Client: Which surface of the target does this nanobody cover? The target is the MntA family adenylyltransferase antitoxin of a type VII toxin-antitoxin system from Lysinibacillus.

Target sequence: MQRNWQKVVVEKLATAVKPAFVIVFGYYARGSAREDSDLDIAYFADKPLSSYERFLLAGEIAQACNVDIDLVDMKTVDTVFAAQIFSSGMVIDR

Starting nanobody: QVQLVETGGGLVQPGGSLRLSCTASGFNFSVFKMTWYRQAPGKQRELVAVISGIRGSTNYTDSVRGRFTISRDNTKNMVYLQMNSLKPEDTAVYYCNVRGTESWGQGTQVTVSS

Predicted starting complex, target first:
Amino acid sequence: MQRNWQKVVVEKLATAVKPAFVIVFGYYARGSAREDSDLDIAYFADKPLSSYERFLLAGEIAQACNVDIDLVDMKTVDTVFAAQIFSSGMVIDR
Amino acid sequence: QVQLVETGGGLVQPGGSLRLSCTASGFNFSVFKMTWYRQAPGKQRELVAVISGIRGSTNYTDSVRGRFTISRDNTKNMVYLQMNSLKPEDTAVYYCNVRGTESWGQGTQVTVSS
Repeated sequence: MQRNWQKVVVEKLATAVKPAFVIVFGYYARGSAREDSDLDIAYFADKPLSSYERFLLAGEIAQACNVDIDLVDMKTVDTVFAAQIFSSGMVIDR
Repeated sequence: QVQLVETGGGLVQPGGSLRLSCTASGFNFSVFKMTWYRQAPGKQRELVAVISGIRGSTNYTDSVRGRFTISRDNTKNMVYLQMNSLKPEDTAVYYCNVRGTESWGQGTQVTVSS
């Protein structure tokens, strides 16, 4: 996994969607990630991406960070999932 | 455009073996997690096995662990499912998939019958 992965994630998302914020959630946010853990990333941005465009972006981030990526647009999740991301996530934003 | 084509299904006796193949195109295959699902008649589609893109890590649903092996060949954009010790309850249409798209192939039928 890329040593500077937080910086890489933020830079890739800034270029693609200019997010208001970026949150790491799941195992990486809890400090319990293993070698085979996905890096779970959520973002909030005004610029819309199609599901396919977001899929391609996730692949770019995965390649650059050398880790499997789950990329979530906060505008597409229900209220329960959003609350879980906010309550357990770590903002790595700007 | 994402395309997924499953092959290798067939009719086998209990205890037999089959090897399923999935050819993928239209995306950077090597960095994406690939999954095998199956769907028996009248049931919901269920996860069978997953293999990560970057690390090659594998995981399985409990009912197939130790009998099935998922693998991938990133040079050929292929995912495989080696199925051993097949049981009648493994009868289903098998699909490969990549998370993040709604693209599905036609699947390949596996029938385990005496």

Consultant: It covers a helix bearing the target's Tyr52, Phe55, Gly59 and Gln63, and an acidic patch of loops and strand that includes Asp38, Asp68 and Asp70. Broadly, CDR1 lies on the helix, CDR2 meets the loops, and CDR3 reaches both helix and strand. Numbering is sequential along each chain, without an antibody scheme. Every structure and outcome here is computed, and none is measured.

Client: What happens with glycine 100 to valine in the binder's CDR3? The glycine only grazes the target's Ser51 and Phe55.

Consultant: The swap is predicted to be harmful, and the candidate has no reliable docked position. The loop may need glycine's small size or backbone freedom. The starting design remains the parent, the best so far, on which each candidate is built.

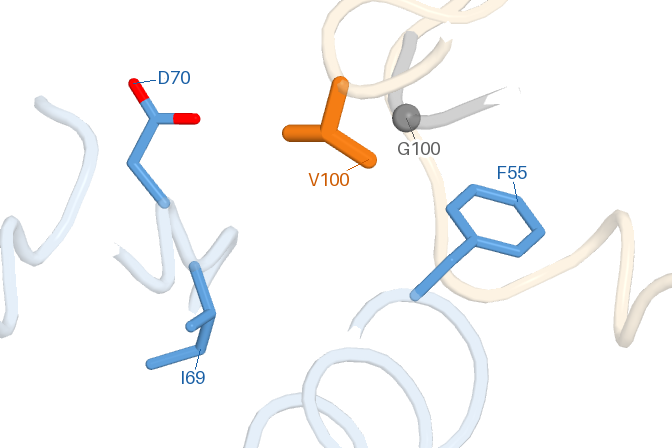
Glycine 100 to valine near the target's Phe55, Ile69 and Asp70, with the old side chain gray, the new one orange and target residues blue. Only one of the repeated predictions is pictured each time, with dashes for its possible hydrogen bonds; the text counts only contacts that most of the models share.

Client: What about phenylalanine 27 to tyrosine in CDR1, with arginine 55 to glycine in CDR2? The phenylalanine rests on the target's Phe55, and the arginine forms a salt bridge and backbone hydrogen bond with its Glu35.

Consultant: Predicted binding is stronger, so both swaps enter the parent. Tyr27 keeps the ring contact, while the new glycine makes no lasting contact. The binder's Val31, Phe32 and Ser57 gain packing on the target's Ala62, Ala58 and Asp36, respectively, though its Ile54 loses packing on Asp68 and its Arg99 loses a salt bridge to Asp70. The loops may settle better, but neither swap can be credited alone.

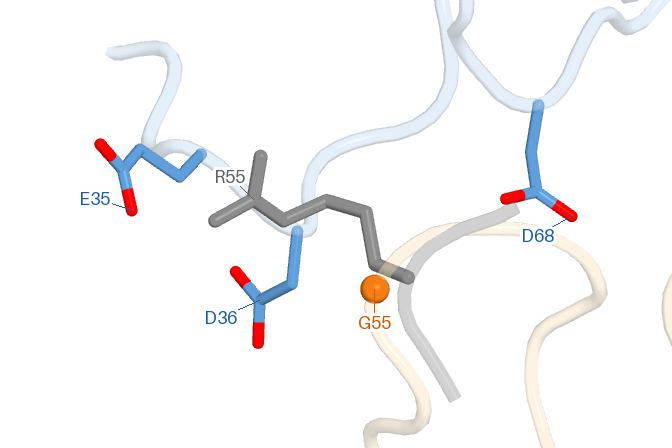
Arginine 55 to glycine, with the target's Glu35, Asp36 and Asp68.

Client: And threonine 101 to serine? That CDR3 threonine lies against the target's Phe55.

Consultant: This candidate is superior by the score and becomes the parent. Serine still touches Phe55, and the binder's neighboring Glu102 gains a hydrogen bond to the target's Ser51. Shedding a methyl group perhaps lets the loop fit the helix more comfortably.

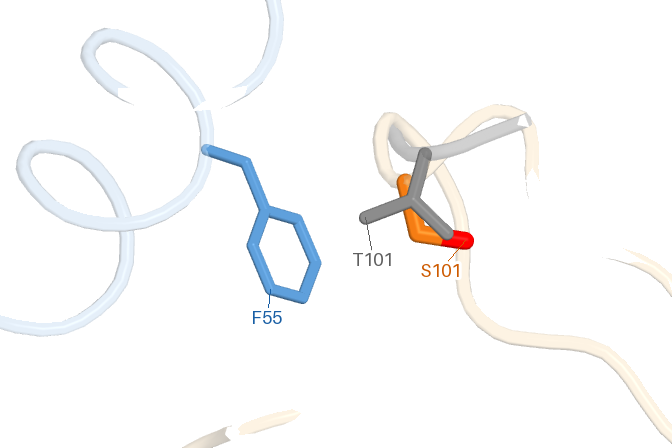
Threonine 101 to serine beside the target's Phe55.

Client: How does glycine 100 to serine fare, given the glycine's faint contact with the target's Ser51 and Phe55?

Consultant: The modelled interaction gets much weaker. The serine merely brushes the target's Asp70, and the binder's Ser101 comes off Phe55. Even a small side chain here seems to disturb the loop.

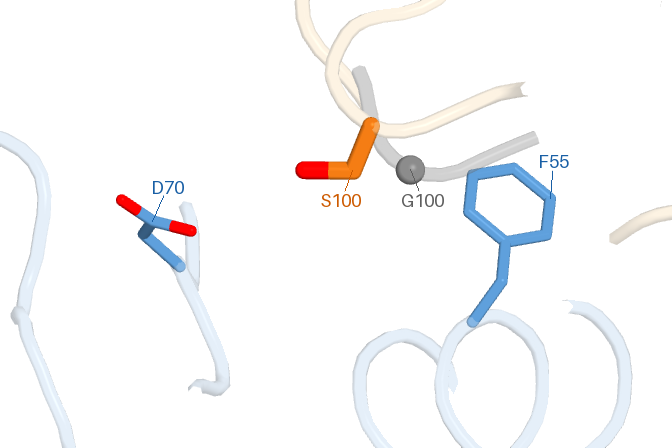
Glycine 100 to serine, with the target's Phe55 and Asp70.

Client: The binder's Tyr27 leans on the target's Phe55. What does tyrosine 27 to asparagine do?

Consultant: It is predicted to be very harmful, and no dependable complex emerges. A short polar amide probably cannot replace the broad packing surface that either phenylalanine or tyrosine offers.

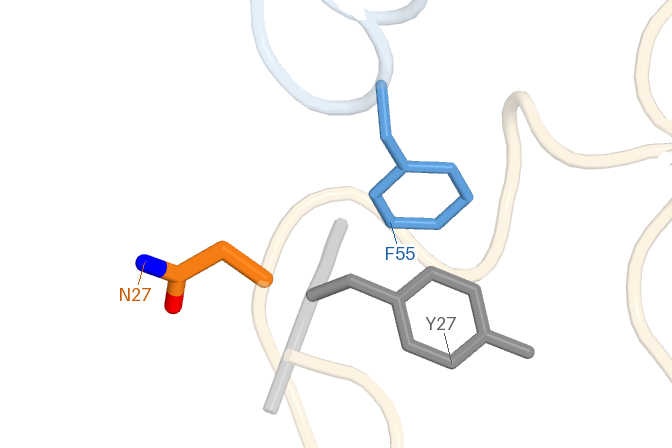
Tyrosine 27 to asparagine by the target's Phe55, with the candidate overlaid on the parent's pose.

Client: Take lysine 33 to arginine in CDR1, with serine 57 to threonine in CDR2. The lysine forms a salt bridge with the target's Asp38, and the serine lightly touches its Asp36.

Consultant: The pair is inferior by the score. Yet Arg33 bridges to both Asp38 and Asp68, and Thr57 packs against Asp36. These contacts do not explain the decline, and the two swaps cannot be separated.

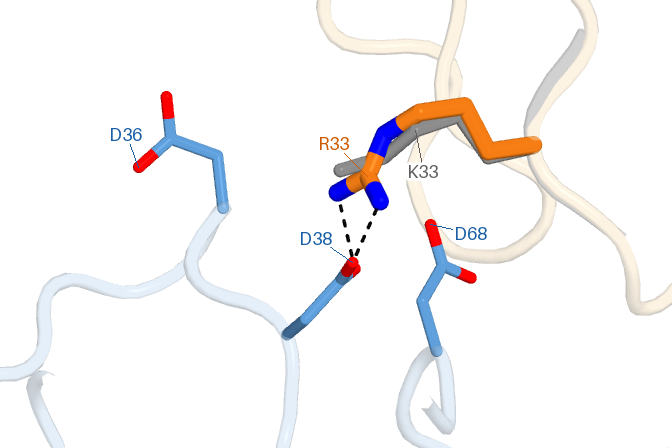
Lysine 33 to arginine among the target's Asp36, Asp38 and Asp68.

Client: In CDR2, Gly53 hydrogen-bonds through its backbone to the target's Asp68. What comes of glycine 53 to isoleucine?

Consultant: Predicted binding is weaker. Isoleucine keeps that bond and packs on the target's Val67 and Asp68, which the binder's Lys33 now touches too. However, the binder's Ile54 loses its own backbone bond to Asp68, and its Val31 leaves Ala62. The added bulk likely displaces its neighbors.

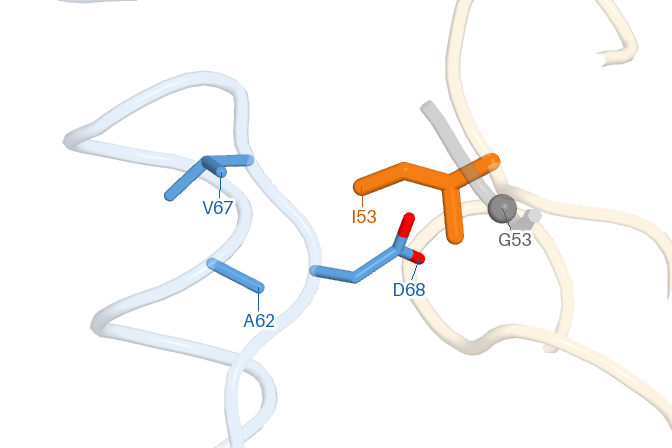
Glycine 53 to isoleucine, with the target's Ala62, Val67 and Asp68.

Client: How about phenylalanine 32 to tyrosine? This CDR1 ring lies across Phe55, Ala58 and Gly59 on the target's helix.

Consultant: The modelled interaction gets much stronger, making this the new parent. Tyr32 still packs on Phe55 and Gly59, though no longer on Ala58, and hydrogen-bonds to the backbone of both. Having no side chain, Gly59 leaves the helix backbone accessible, which probably suits a ring tipped with a hydroxyl.

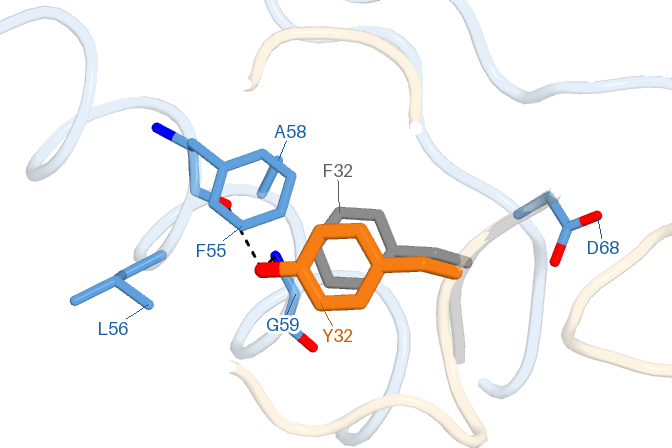
Phenylalanine 32 to tyrosine, with the target's Phe55, Leu56, Ala58, Gly59 and Asp68.

Client: Suppose tyrosine 32 to valine comes with glycine 53 to aspartate. The tyrosine packs and bonds at the target's Phe55 and Gly59, and the glycine bonds to its Asp68.

Consultant: Together they are far inferior by the score, with no trustworthy binding arrangement. Valine lacks the ring and hydroxyl, and aspartate brings negative charge toward an acidic patch. Either could be responsible.

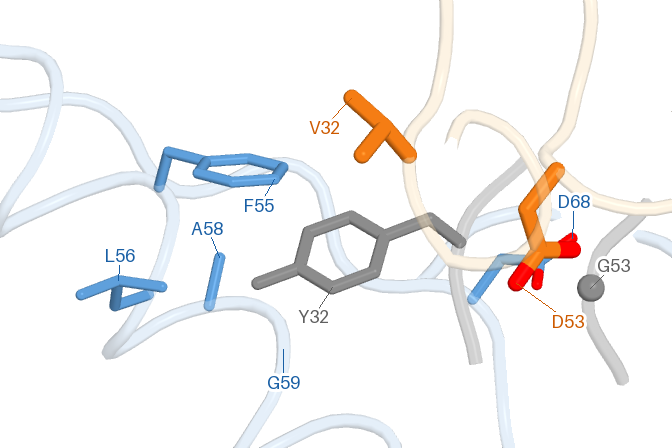
Tyrosine 32 to valine and glycine 53 to aspartate, with the target's Phe55, Leu56, Ala58, Gly59 and Asp68.

Client: What of glycine 100 to aspartate, where the glycine skims the target's Ser51 and Phe55?

Consultant: That is predicted to be harmful. The new carboxylate sits close to the target's Asp70, so repulsion is plausible. Since uncharged valine and serine also fare poorly, losing glycine itself probably matters too.

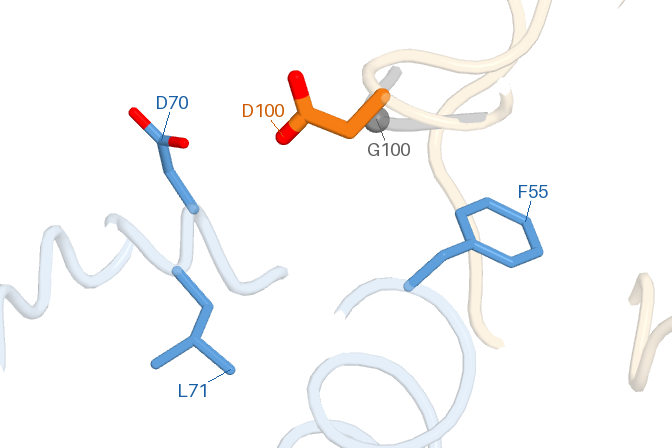
Glycine 100 to aspartate near the target's Phe55, Asp70 and Leu71.

Client: Consider arginine 99 to tyrosine with glycine 100 to phenylalanine. In this parent, the CDR3 arginine forms a salt bridge with the target's Asp38, bonds to Ile69's backbone and packs on Asp70. The glycine hardly touches the helix.

Consultant: Predicted binding is much weaker. Tyr99 retains only the Asp70 packing, and Phe100 just grazes that residue. CDR2 trades some contacts, while the binder's Gly26 loses its backbone bond to the target's Tyr52 and its Ser101 leaves Phe55. Lost charge and a crowded loop could both contribute.

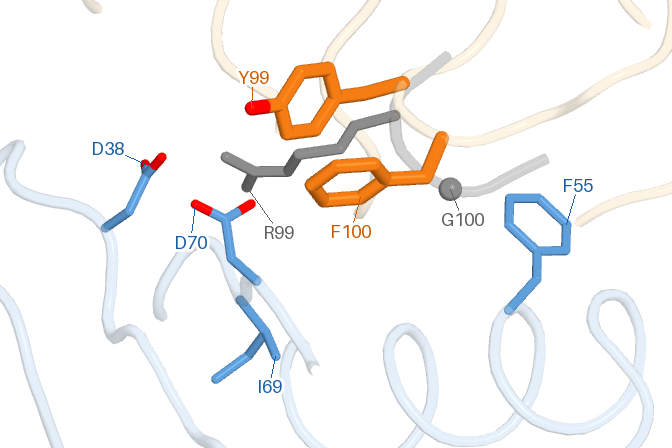
Arginine 99 to tyrosine and glycine 100 to phenylalanine, with the target's Asp38, Phe55, Ile69 and Asp70.

Client: And serine 52 to tyrosine with arginine 99 to glutamate? The CDR2 serine brushes the target's Asp68, while the arginine engages its Asp38, Ile69 and Asp70.

Consultant: This candidate is far inferior by the score. The new tyrosine packs on Asp36 and Asp68, but Glu99 loses all the arginine's partners and scarcely reaches the target's Phe55. The binder's Gly26 and Tyr27 also release the helix, though its Phe29 moves in. Reversing a charge beside aspartates is a likely cause, but the tyrosine may share the blame.

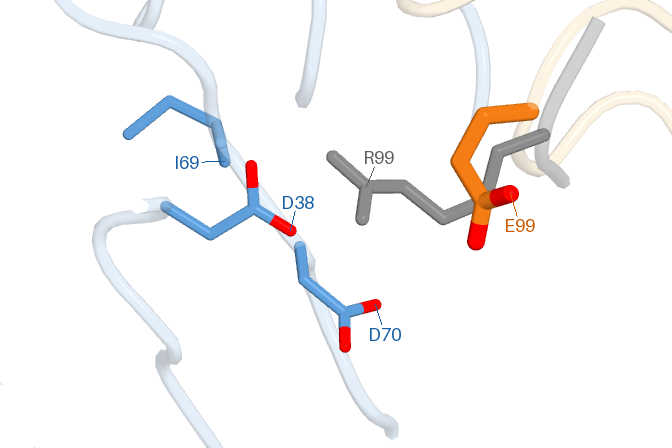
Arginine 99 to glutamate, with the target's Asp38, Ile69 and Asp70.

Client: What does glycine 53 to aspartate do alone, where the glycine's backbone bonds to the target's Asp68?

Consultant: The modelled interaction gets far weaker. Asp53 finds no stable partner, and the binder's Ile54 loses its hold on the target's Asn66, Val67 and Asp68. A new salt bridge from the binder's Lys33 to Asp68 does not compensate. As with isoleucine, a side chain seems to unseat the loop, and like charges may worsen matters.

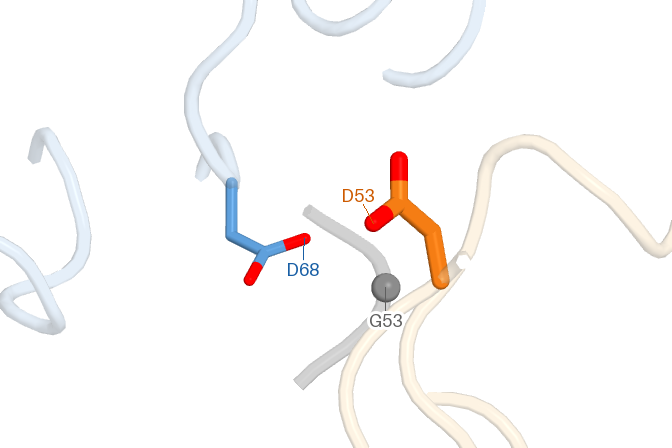
Glycine 53 to aspartate beside the target's Asp68.

Client: Val98, in CDR3, sits against the target's Phe55. How does valine 98 to isoleucine turn out?

Consultant: Although conservative, it is predicted to be very harmful. Isoleucine still meets Phe55, and the binder's Phe29 joins it, but the bond from its Gly26 to the target's Tyr52 disappears. One extra carbon may be enough to shift CDR1 in this snug cluster.

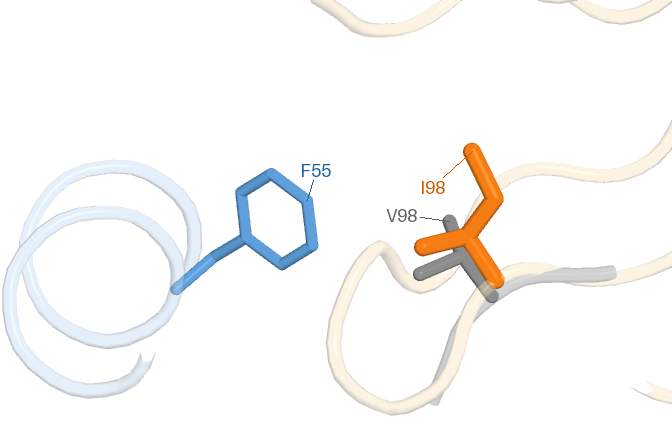
Valine 98 to isoleucine next to the target's Phe55.

Client: What about tyrosine 32 to glycine, replacing the residue that packs and bonds at the target's Phe55 and Gly59?

Consultant: Predicted binding is far weaker, and the binder's placement becomes uncertain. Removing the whole side chain presumably takes away a central anchor.

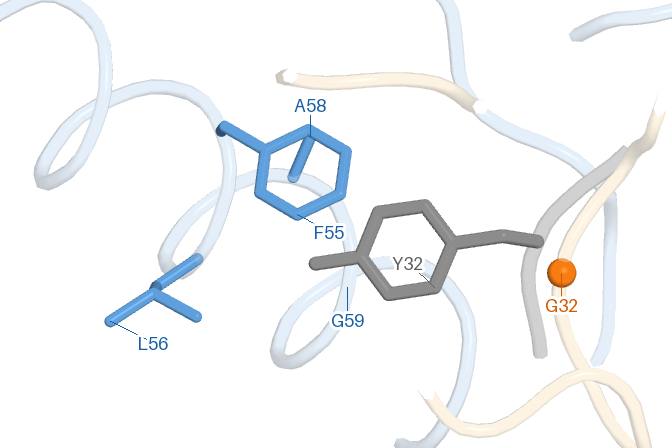
Tyrosine 32 to glycine by the target's Phe55, Leu56, Ala58 and Gly59, with the candidate overlaid on the parent's pose.

Client: And asparagine 28 to serine? That CDR1 asparagine makes only glancing contact with the target's Gln63.

Consultant: It is inferior by the score. Ser28 has no consistent contact, while the binder's Ser52 gains a hydrogen bond to the target's Asp68. Such small changes leave the result unexplained.

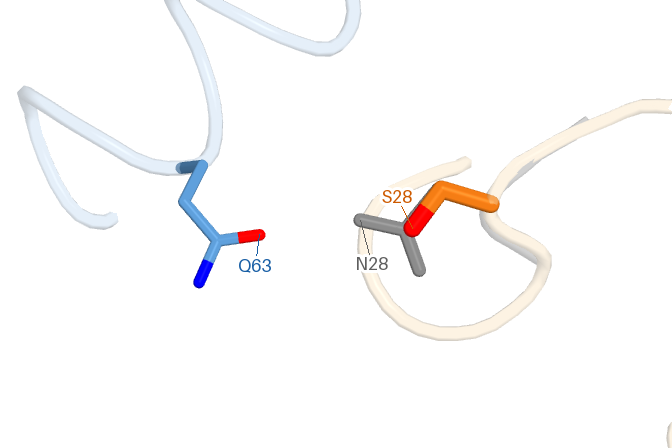
Asparagine 28 to serine near the target's Gln63.

Client: How does tyrosine 32 to serine fare with serine 101 to leucine? Both original residues touch the target's Phe55, and the tyrosine also packs on Gly59 and bonds to the helix backbone.

Consultant: The modelled interaction gets much weaker. Ser32 keeps only the Phe55 packing, and Leu101 lies on the target's Tyr52 and Phe55. The binder's Gly26 loses its bond to Tyr52, and its Ile54 stops packing on Asp68. Serine's hydroxyl probably cannot reach as tyrosine's does, though leucine's share is unknown.

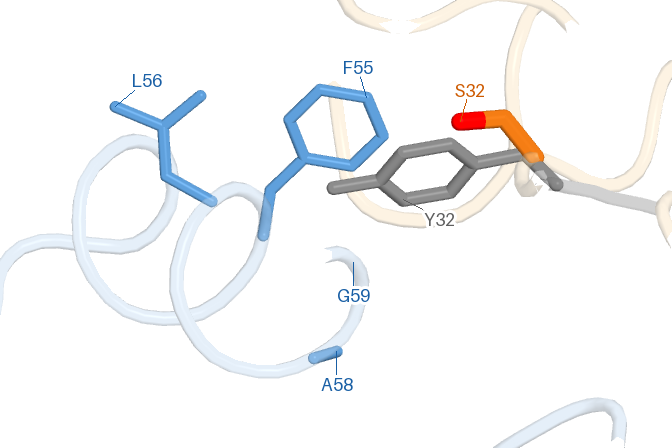
Tyrosine 32 to serine, with the target's Phe55, Leu56, Ala58 and Gly59.

Client: What follows from glycine 53 to proline plus serine 101 to tyrosine? The glycine bonds to the target's Asp68, and the serine rests on its Phe55.

Consultant: The combination is predicted to be very harmful. Tyr101 spreads over the target's Ser51, Tyr52 and Phe55. Pro53 touches Asp68 without the hydrogen bond, and the binder's Ile54 loses its grip on Asn66, Val67 and Asp68, although its Lys33 gains a salt bridge to Asp68. Proline's missing backbone NH may matter, but the effects cannot be disentangled.

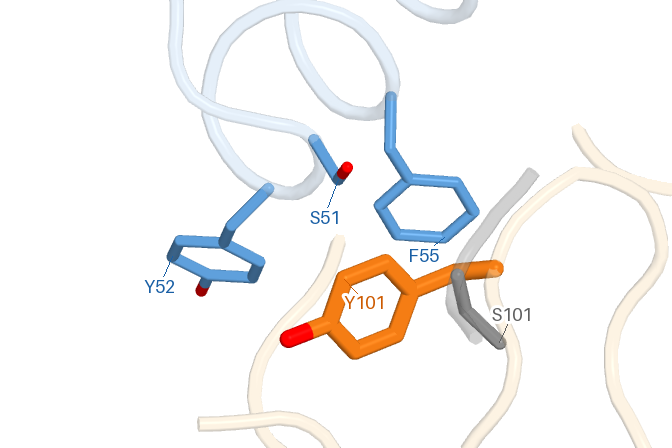
Serine 101 to tyrosine, with the target's Ser51, Tyr52 and Phe55.

Client: And tyrosine 32 to valine alone, at the spot that packs and bonds with the target's Phe55 and Gly59?

Consultant: Predicted binding is much weaker, with no convincing docked structure. So this swap is damaging even without Asp53. A short hydrophobic side chain apparently cannot stand in for the ring.

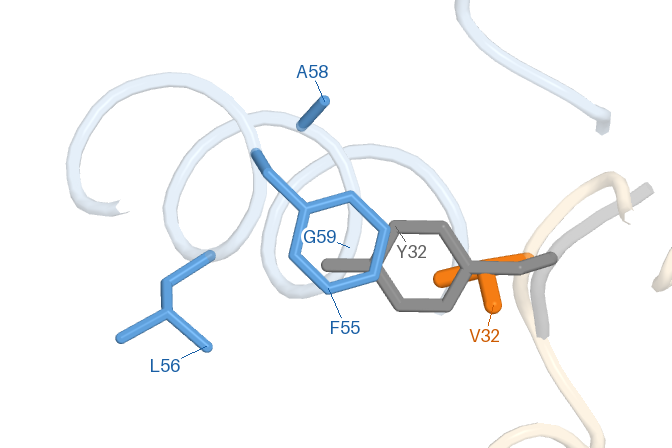
Tyrosine 32 to valine, with the target's Phe55, Leu56, Ala58 and Gly59.

Client: Which design comes out best overall?

Consultant: The parent carrying phenylalanine 27 to tyrosine, phenylalanine 32 to tyrosine, arginine 55 to glycine and threonine 101 to serine. Its predicted binding is far stronger than the starting design's, and its interface is modelled with confidence.

Final sequence: QVQLVETGGGLVQPGGSLRLSCTASGYNFSVYKMTWYRQAPGKQRELVAVISGIGGSTNYTDSVRGRFTISRDNTKNMVYLQMNSLKPEDTAVYYCNVRGSESWGQGTQVTVSS

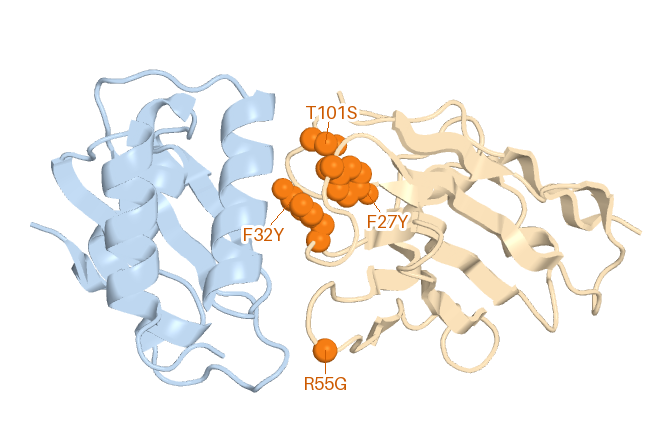
The whole final complex, with the target pale blue, the binder pale orange and side chains that differ from the start as orange spheres.

Client: So what does this target want from a binder?

Consultant: The predictions favor a close fit around the target's Phe55: an aromatic ring at binder position 27, valine at 98, a small serine at 101 and, above all, tyrosine at 32, which both packs on the helix and bonds to its backbone. The binder's Val31 covers the target's Gly59, Ala62 and Gln63, while its Gly26 bonds to Tyr52.

On the acidic patch, they favor the binder's Lys33 and Arg99 facing Asp38, with its Gly53 and Ile54 offering backbone bonds to Asp68. They count against replacing the binder's glycines at 53 and 100, shrinking its rings at 27 and 32, enlarging its Val98, or placing negative charge near the target's aspartates. Extra contacts seem to be worth little when they dislodge these anchors.